The binder covers a largely hydrophobic surface of an alpha/beta fold hydrolase from Ciceribacter thiooxidans: an exposed beta strand and the helices flanking it. A strand of the 71-residue minibinder pairs with that strand, while its helix and other strands lie to either side.

Target sequence: MQHWYLGPILDFSYSYADTLANLRRYIMENGITRVALIGSSMGGFAAMKLGSDISADLVLAFAPQACLHAAWRERALDRRWPWKMAEIANIGYDGLDVRRAYISSAPASTVLFYDSSLHVDRQHARHMEGLPGVELIEVEGGHHVATPLARAGEITRRLKQFESALELTHEHGAA

Starting binder: MRRRRLLVVVGDVPNDFYRLLLRRLRRLADGDDDVDVDADDEGASDNFRIVARYASGGHTHAIIHLPFDDR

Here is the predicted structure of the unmutated complex.
């Protein structure tokens, strides 16, 4: 099970490229006009990476990892998941640096929530600073910031704002 | 007129977050002012579809499709 979505996903795909192809196929076959990705921690990395590759409209990332390269993680003092990181390095997955992905193609909007009192989460968040469409929002709550924000209605507020903006664009095309 | 065809990809979120997100996405799909309709089950399948879901270790991954009928 690949929590960063770099490899196979059970019952969905056999590789990252297959994951991307399956999502693109579903979007085309079902007439999807708006895509949002929402993820926490490893899923936040996946939301941003997939969001870049499919040109998503909105990414909501909660305490995400932004870079998985060994040298970068060493500088950030990110020592989490040593066995999985060694496996990633040995296989040689592409696109381990979301900042580089965003420079090439960025989602229309990315909102990244993090608690800046946590050094490692702060380093990942700051890695995304200054990129197109990226808003960095400091919150309290440690690493697990997603649930309190959902309880406060922030996710609903962001989704409603996103829907209203796309509705105006969609209506201009209806004639 | 509702013309949204929205796909929401949910990556590795805590189960409590996922449940709150699902409730809010259903309200987005159905509109808040229709909640009190008699004999309605609070989530019409026409406006809300779980395409894929996997839960393990207190976390959930999902693909959710909010289709709208604009005919």
């Amino acid at each position: 099970m690949q929590h960063w979505y770099l490899g196979p996903i059970l019952d969905f795909s056999y590789s990252y490229a297959d994951t991307l192809a399956n999502l693109r196929r579903y979007i085309m076959e079902n007439g999807i006009t708006r895509v949002a990705l929402i993820g926490s921690s490893m899923g936040g990395f996946a939301a941003m990476k997939l969001g870049s590759d499919i040109s998503a409209d909105l990414v909501l990332a909660f305490a995400p990892q932004a870079c998985l390269h060994a040298a970068w993680r060493e500088r950030a003092l990110d020592r989490r998941w040593p066995w999985k990181m060694a496996e990633i390095a040995n296989i040689g997955y592409d696109g381990l640096d979301v900042r580089r992905a965003y420079i090439s193609s960025a989602p229309a909007s990315t909102v990244l929530f993090y608690d800046s009192s946590l050094h490692v989460d702060r380093q990942h968040a700051r890695h995304m600073e200054g990129l197109p469409g990226v808003e960095l929002i400091e919150v309290e709550g440690g690493h697990h910031v997603a649930t309190p924000l959902a309880r406060a209605g922030e996710i609903t507020r962001r989704l409603k704002q996103f829907e209203s903006a796309l509705e105006l664009t969609h209506e201009h095309g209806a004639a | 007129m509702r013309r949204r065809r929205l796909l929401v990809v949910v990556g590795d979120v805590p189960n409590d977050f996922y449940r709150l997100l699902l409730r809010r996405l259903r309200r987005l799909a159905d509109g808040d002012d229709d909640v009190d309709v008699d004999a309605d089950d609070e989530g019409a399948s026409d406006n809300f579809r779980i395409v894929a879901r996997y839960a393990s270790g207190g976390h959930t991954h999902a693909i959710i499709h909010l289709p709208f009928d604009d005919r």

Structures and binding outcomes here are all computed, with no measured affinities behind them. Each variant makes several replacements in the template, the best binder so far, so individual explanations are inferences.

Problem: Binder Arg4 grazes target Arg34, Arg5 packs against target Gly31 and Ile32, and Gly11 makes backbone hydrogen bonds with target Ile38 and Ser40. What follows from p.Arg4Tyr, p.Arg5Trp and p.Gly11Leu?

Solution: Predicted binding is reduced. Leu11 gains packing against target Tyr5, Gly43, Ala46 and Ala47, but Tyr4 makes no lasting contact and Trp5 keeps only backbone bonds. The lost packing at position 5 may outweigh the gain.

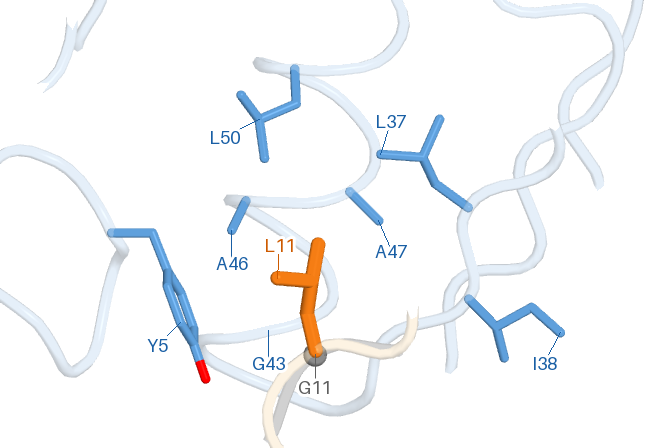
p.Gly11Leu near target Gly43, Ala46 and Ala47, with the old residue gray, the new orange and the target blue. In every panel, a dashed line is a polar contact in that particular model; the text goes by what most predictions agree on, which may be fewer bonds.

Problem: Binder Arg5 and Val9 pair with the target strand, Val10 brushes target Tyr5 and Ile38, and Tyr54 rests on target Leu10. How do p.Arg5Asp, p.Val9Leu, p.Val10Met and p.Tyr54Leu fare?

Solution: They are predicted to be severely damaging. Asp5 and Leu9 lose their backbone bonds, and Leu54 loses contact. Met10 now bonds to target Ile38 and Ser40, Gly11's partners, suggesting that the strand slips out of register.

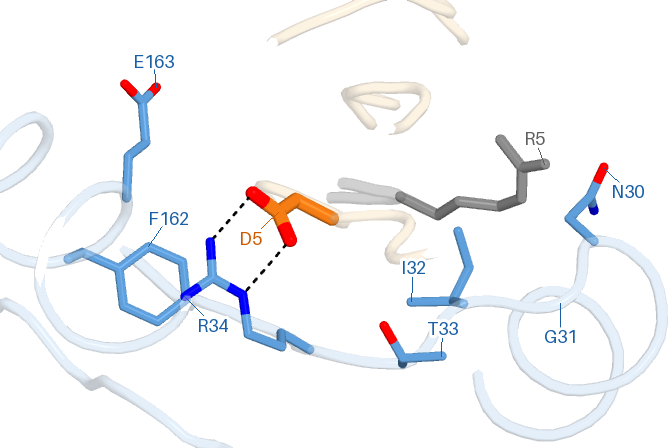
p.Arg5Asp near target Ile32, Thr33 and Arg34.

Problem: Binder Arg5 and Gly11 lie along the target strand, and His61 hydrogen-bonds to target Tyr5. What do p.Arg5His, p.Gly11Gln and p.His61Ser do?

Solution: Predicted binding is improved, making this the template. His5 retains packing and adds a backbone bond to target Thr33, while Gln11 reaches target Gly43 and Ala46, whose small size leaves room. These gains plausibly offset Ser61's faint contact with target Tyr5.

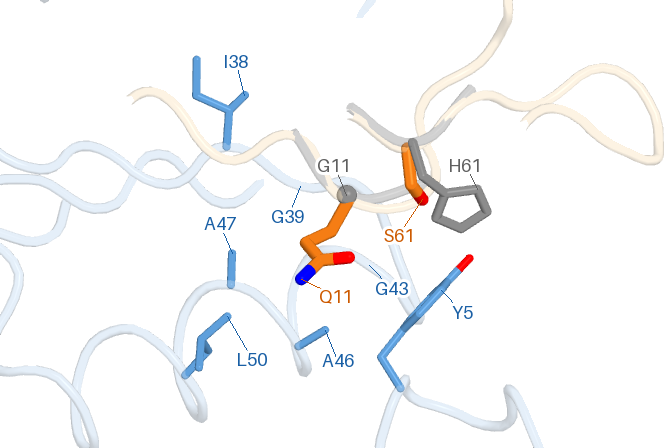
p.Gly11Gln and p.His61Ser with target Tyr5, Gly43 and Ala46.

Problem: Binder Phe17 nestles among target Ile38, Phe62, Ala150 and Ile155; Arg4 only skims the target, and Arg19 stays clear. What about p.Arg4Ser, p.Phe17Glu and p.Arg19Tyr?

Solution: Predicted binding is sharply reduced, and the binder shifts. Glu17 hydrogen-bonds to target Thr147 but leaves Ile38, Phe62 and Ile155, while Ser4 and Tyr19 add little. A carboxylate probably cannot stand in for a ring in this hydrophobic pocket.

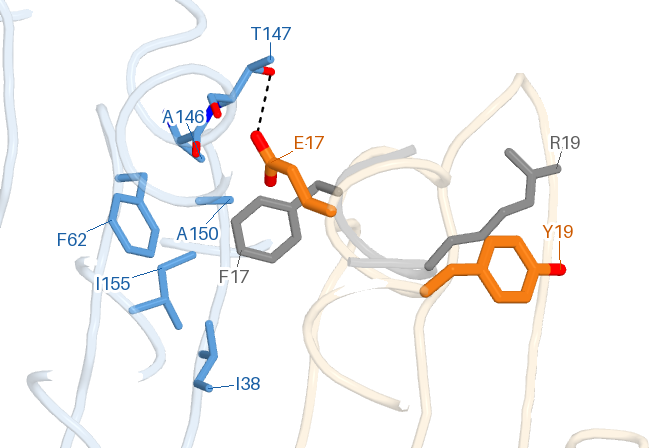
p.Phe17Glu and p.Arg19Tyr, with target Ile38, Phe62 and Thr147.

Problem: Binder Arg24 leans on target Thr156; Asp30, Val35 and His59 have no consistent partners. What is the effect of p.Arg24Glu, p.Asp30Leu, p.Val35Ala and p.His59Arg?

Solution: The set is predicted to be advantageous and becomes the template. Glu24 accepts a hydrogen bond from target Thr156, which may help, and binder Phe17 gains target Thr147. Arg59 grazes target Ser40 and Ser41; Leu30 and Ala35 stay off the interface.

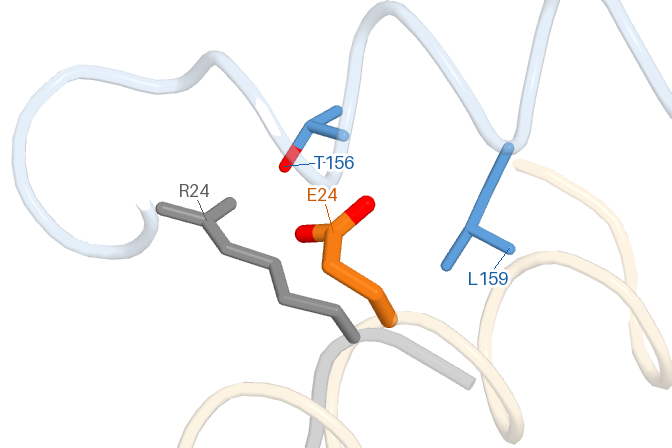
p.Arg24Glu beside target Thr156 and Leu159.

Problem: Binder Val8 touches target Ile38, Gln11 packs against target Trp4, Gly43, Ala46 and Ala47, and His65 hydrogen-bonds to target Tyr26. What happens with p.Val8Met, p.Gln11Arg and p.His65Leu?

Solution: Predicted binding is greatly reduced, and no reliable arrangement emerges. Arginine's length and charge may suit position 11 poorly, and leucine cannot form histidine's hydrogen bond, but no contacts are available to confirm either idea.

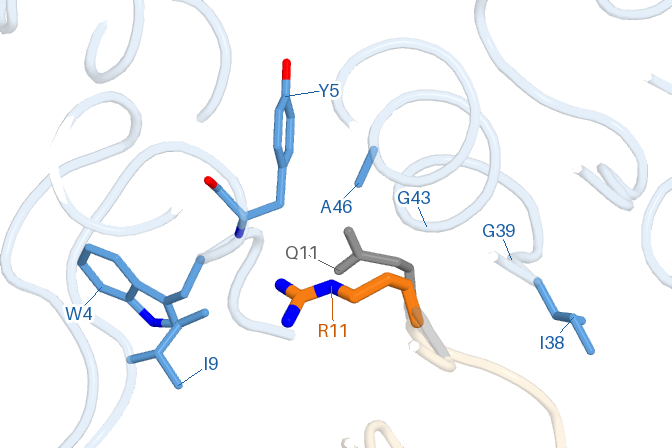
p.Gln11Arg near target Trp4, Gly43 and Ala46.

Problem: Binder Arg4 brushes target Thr33 and Leu168, Glu24 bonds to target Thr156, and Pro67 has no regular partner. Where do p.Arg4Ile, p.Glu24Ser and p.Pro67Arg lead?

Solution: Predicted binding is improved, and all three are carried forward. Ser24 keeps the hydrogen bond, Ile4 remains peripheral and Arg67 makes no lasting contact. Binder Leu6 gains target Val35, but packing is lost elsewhere, so contacts leave the improvement largely unexplained.

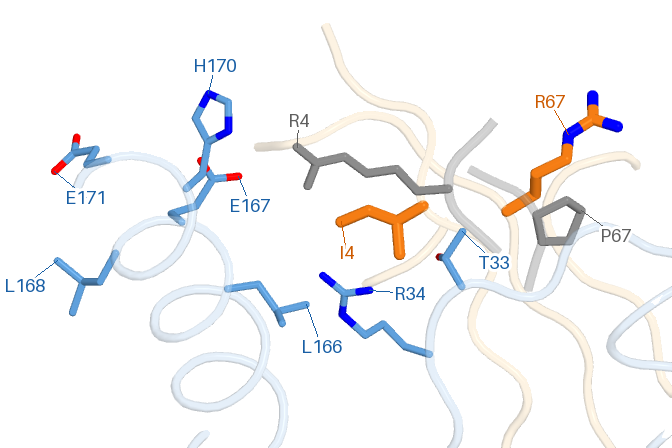
p.Arg4Ile and p.Pro67Arg, with target Thr33, Arg34 and Glu167.

Problem: Binder Ser24 bonds to target Thr156, while Asp33 and Gly43 sit in binder loops off the interface. What comes of p.Ser24Glu, p.Asp33Glu and p.Gly43Ser?

Solution: They are predicted to be tolerated, with binding essentially unchanged, so the template stays. Glu24 keeps the bond and adds packing; the loop residues remain uninvolved. Either polar side chain seems to suit the target's threonine hydroxyl.

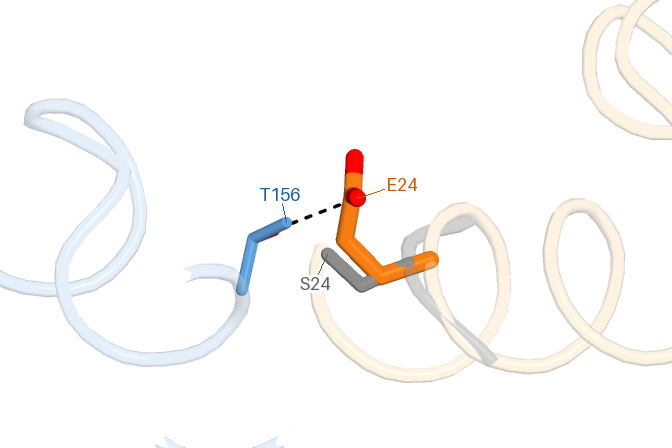
p.Ser24Glu beside target Thr156.

Problem: Binder Val8 touches target Ile38, Gln11 meets target Gly43, Ala46 and Ala47, Phe17 fills its pocket, and Tyr54 covers target Leu10. How do p.Val8Ile, p.Gln11Glu, p.Phe17Leu and p.Tyr54Glu compare?

Solution: Predicted binding is reduced. Ile8 and Glu11 preserve their contacts, and Glu54 adds a bond to target Leu10's backbone, but Leu17 retains only target Ala146. An underfilled pocket is a likely cause, perhaps alongside Glu11's charge in nonpolar surroundings.

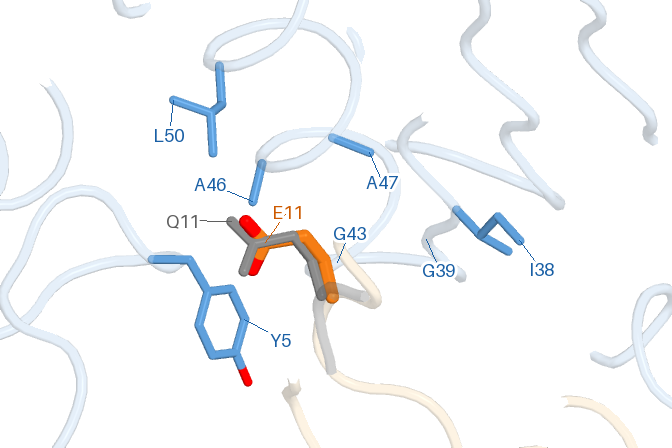
p.Gln11Glu near target Gly43, Ala46 and Ala47.

Problem: Binder Val13 lies against target Gly39, Phe17 reaches target Ile38 and Phe62, and Arg59 now bonds to target Ser40's backbone. What do p.Val13Leu, p.Phe17Tyr and p.Arg59Ser bring?

Solution: The combination is predicted to be damaging. Leu13 moves onto target Ile38, Tyr17 keeps only target Ala150 and Ile155, and Ser59 loses contact. Tyrosine's hydroxyl may keep the ring from settling into the pocket.

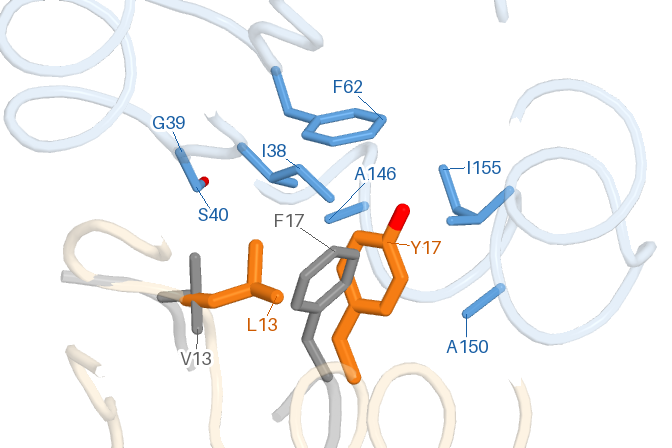
p.Phe17Tyr and p.Val13Leu with target Ile38, Gly39 and Phe62.

Problem: Binder Asp12 skims target Trp4, Ser40 and Gly43, Ser24 bonds to target Thr156, and Leu28 rests on target Glu163. What results from p.Asp12Ile, p.Ser24Trp and p.Leu28Arg?

Solution: Predicted binding is strongly reduced. Ile12 packs against target Met42 and Gly43, Trp24 against target Thr156 and Leu159, and Arg28 forms a salt bridge with target Glu163. However, binder positions 24 and 59 lose their hydrogen bonds, perhaps because the added bulk disturbs the fit.

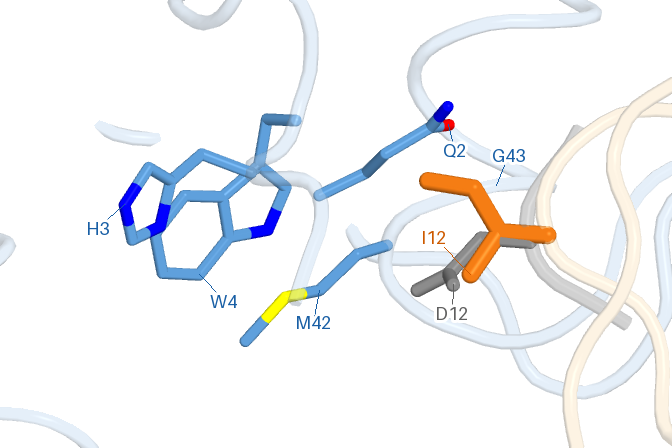
p.Asp12Ile near target Trp4, Met42 and Gly43.

Problem: Binder Gln11 packs on target Ala46 and its neighbors, Leu25 grazes target Leu159, Leu28 touches target Glu163, and His65 bonds to target Tyr26. What about p.Gln11Trp, p.Leu25Ile, p.Leu28Lys and p.His65Val?

Solution: These are predicted to be highly damaging. Trp11 extends to target Tyr5, Ile9 and Leu50, Lys28 pairs with target Glu167, and Ile25 changes little. Yet Val65 and Arg59 lose hydrogen bonds, and binder Val8 leaves target Ile38. The large ring may pry neighboring contacts apart.

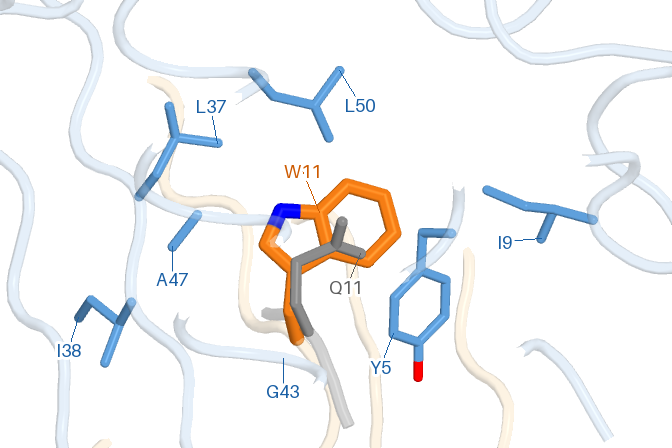
p.Gln11Trp among target Tyr5, Ile9, Ala47 and Leu50.

Problem: Binder Gln11 bonds to target Ile38's backbone, Leu28 meets target Glu163, and Ser61 is unengaged. How do p.Gln11Tyr, p.Leu28Asn and p.Ser61Thr perform?

Solution: Predicted binding is much reduced, with the binder displaced. Tyr11 loses the backbone bond and packs only against target Tyr5, Asn28 moves to target Lys160, and Thr61 stays unengaged. A rigid ring may fit position 11 poorly.

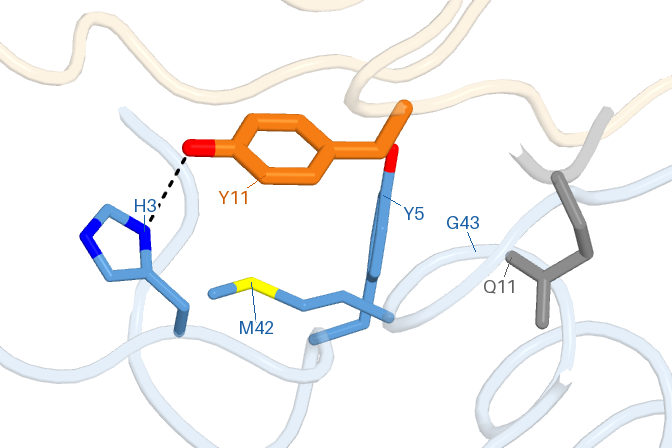
p.Gln11Tyr near target Tyr5 and Gly43, with the old binder laid onto the new pose.

Problem: Binder Arg2 and Arg3 barely reach the target, Val9 pairs with target Ala36 and Ile38 while touching Leu37, and Val13 covers target Gly39. What follows from p.Arg2Leu, p.Arg3Met, p.Val9Phe and p.Val13Ser?

Solution: Severe damage is predicted, and the binder cannot be placed with confidence. Phenylalanine might crowd the paired strands, and serine offers less hydrophobic surface, but the cause is uncertain.

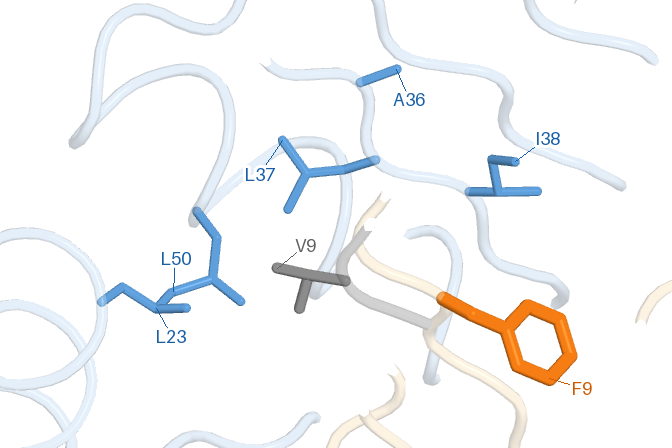
p.Val9Phe near target Ala36, Leu37 and Ile38.

Problem: Binder Leu6 packs against target Arg34, Val35 and Phe162, Arg53 is unengaged, Asp70 lies near like-charged target Glu167, and Arg71 brushes target Glu163. What do p.Leu6Tyr, p.Arg53Leu, p.Asp70Met and p.Arg71Asn do?

Solution: Predicted binding is greatly reduced, leaving no trustworthy model of the complex. Tyrosine may be too large for leucine's niche, masking any benefit from removing the charge repulsion.

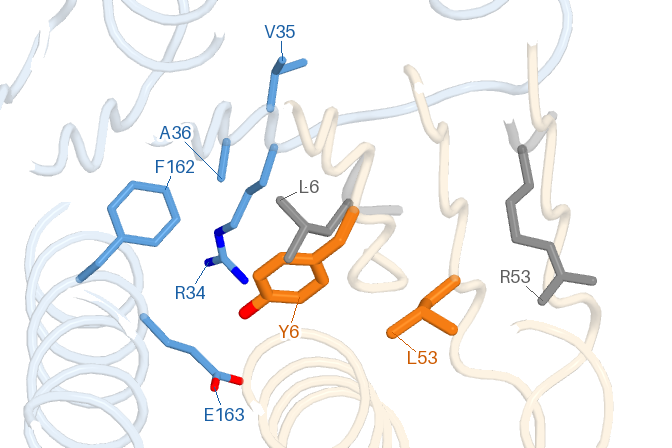
p.Leu6Tyr and p.Arg53Leu, with target Arg34, Val35 and Phe162.

The best design is the variant that introduces p.Arg4Ile, p.Glu24Ser and p.Pro67Arg, retaining His5, Gln11, Leu30, Ala35, Arg59 and Ser61 from earlier templates. Its interface is confidently modelled, and its predicted binding is greatly improved over the start.

Final binder: MRRIHLLVVVQDVPNDFYRLLLRSLRRLALGDDDADVDADDEGASDNFRIVARYASGGRTSAIIHLRFDDR

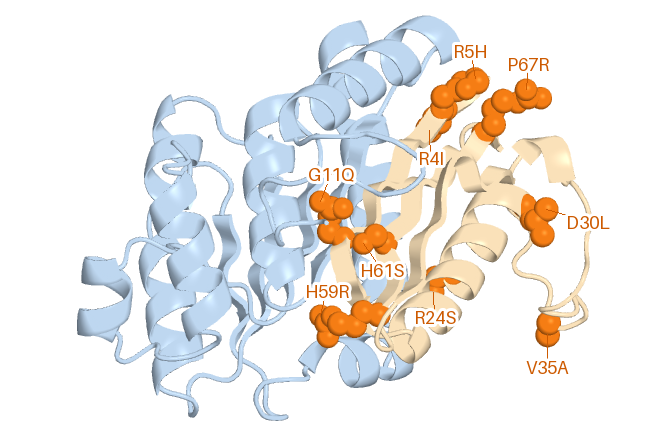
The final complex, target pale blue and binder pale orange, with side chains that differ from the start as orange spheres.

The predictions favor a binder strand paired in register with the target from Thr33 to Ile38, with histidine at binder position 5 and aliphatic residues no larger than the existing ones at 6 to 9 and 13. They favor glutamine at 11 against target Gly43, Ala46 and Ala47, and phenylalanine at 17 among target Ile38, Phe62, Ala150 and Ile155. Around this core, serine or glutamate at binder position 24 bonds to target Thr156, binder Arg59 to target Ser40, and binder His65 to target Tyr26.

Though no replacement is tested alone, the predictions argue against rings or charges at 11, glutamate, leucine or tyrosine at 17, and trading established hydrogen bonds for extra bulk or peripheral salt bridges.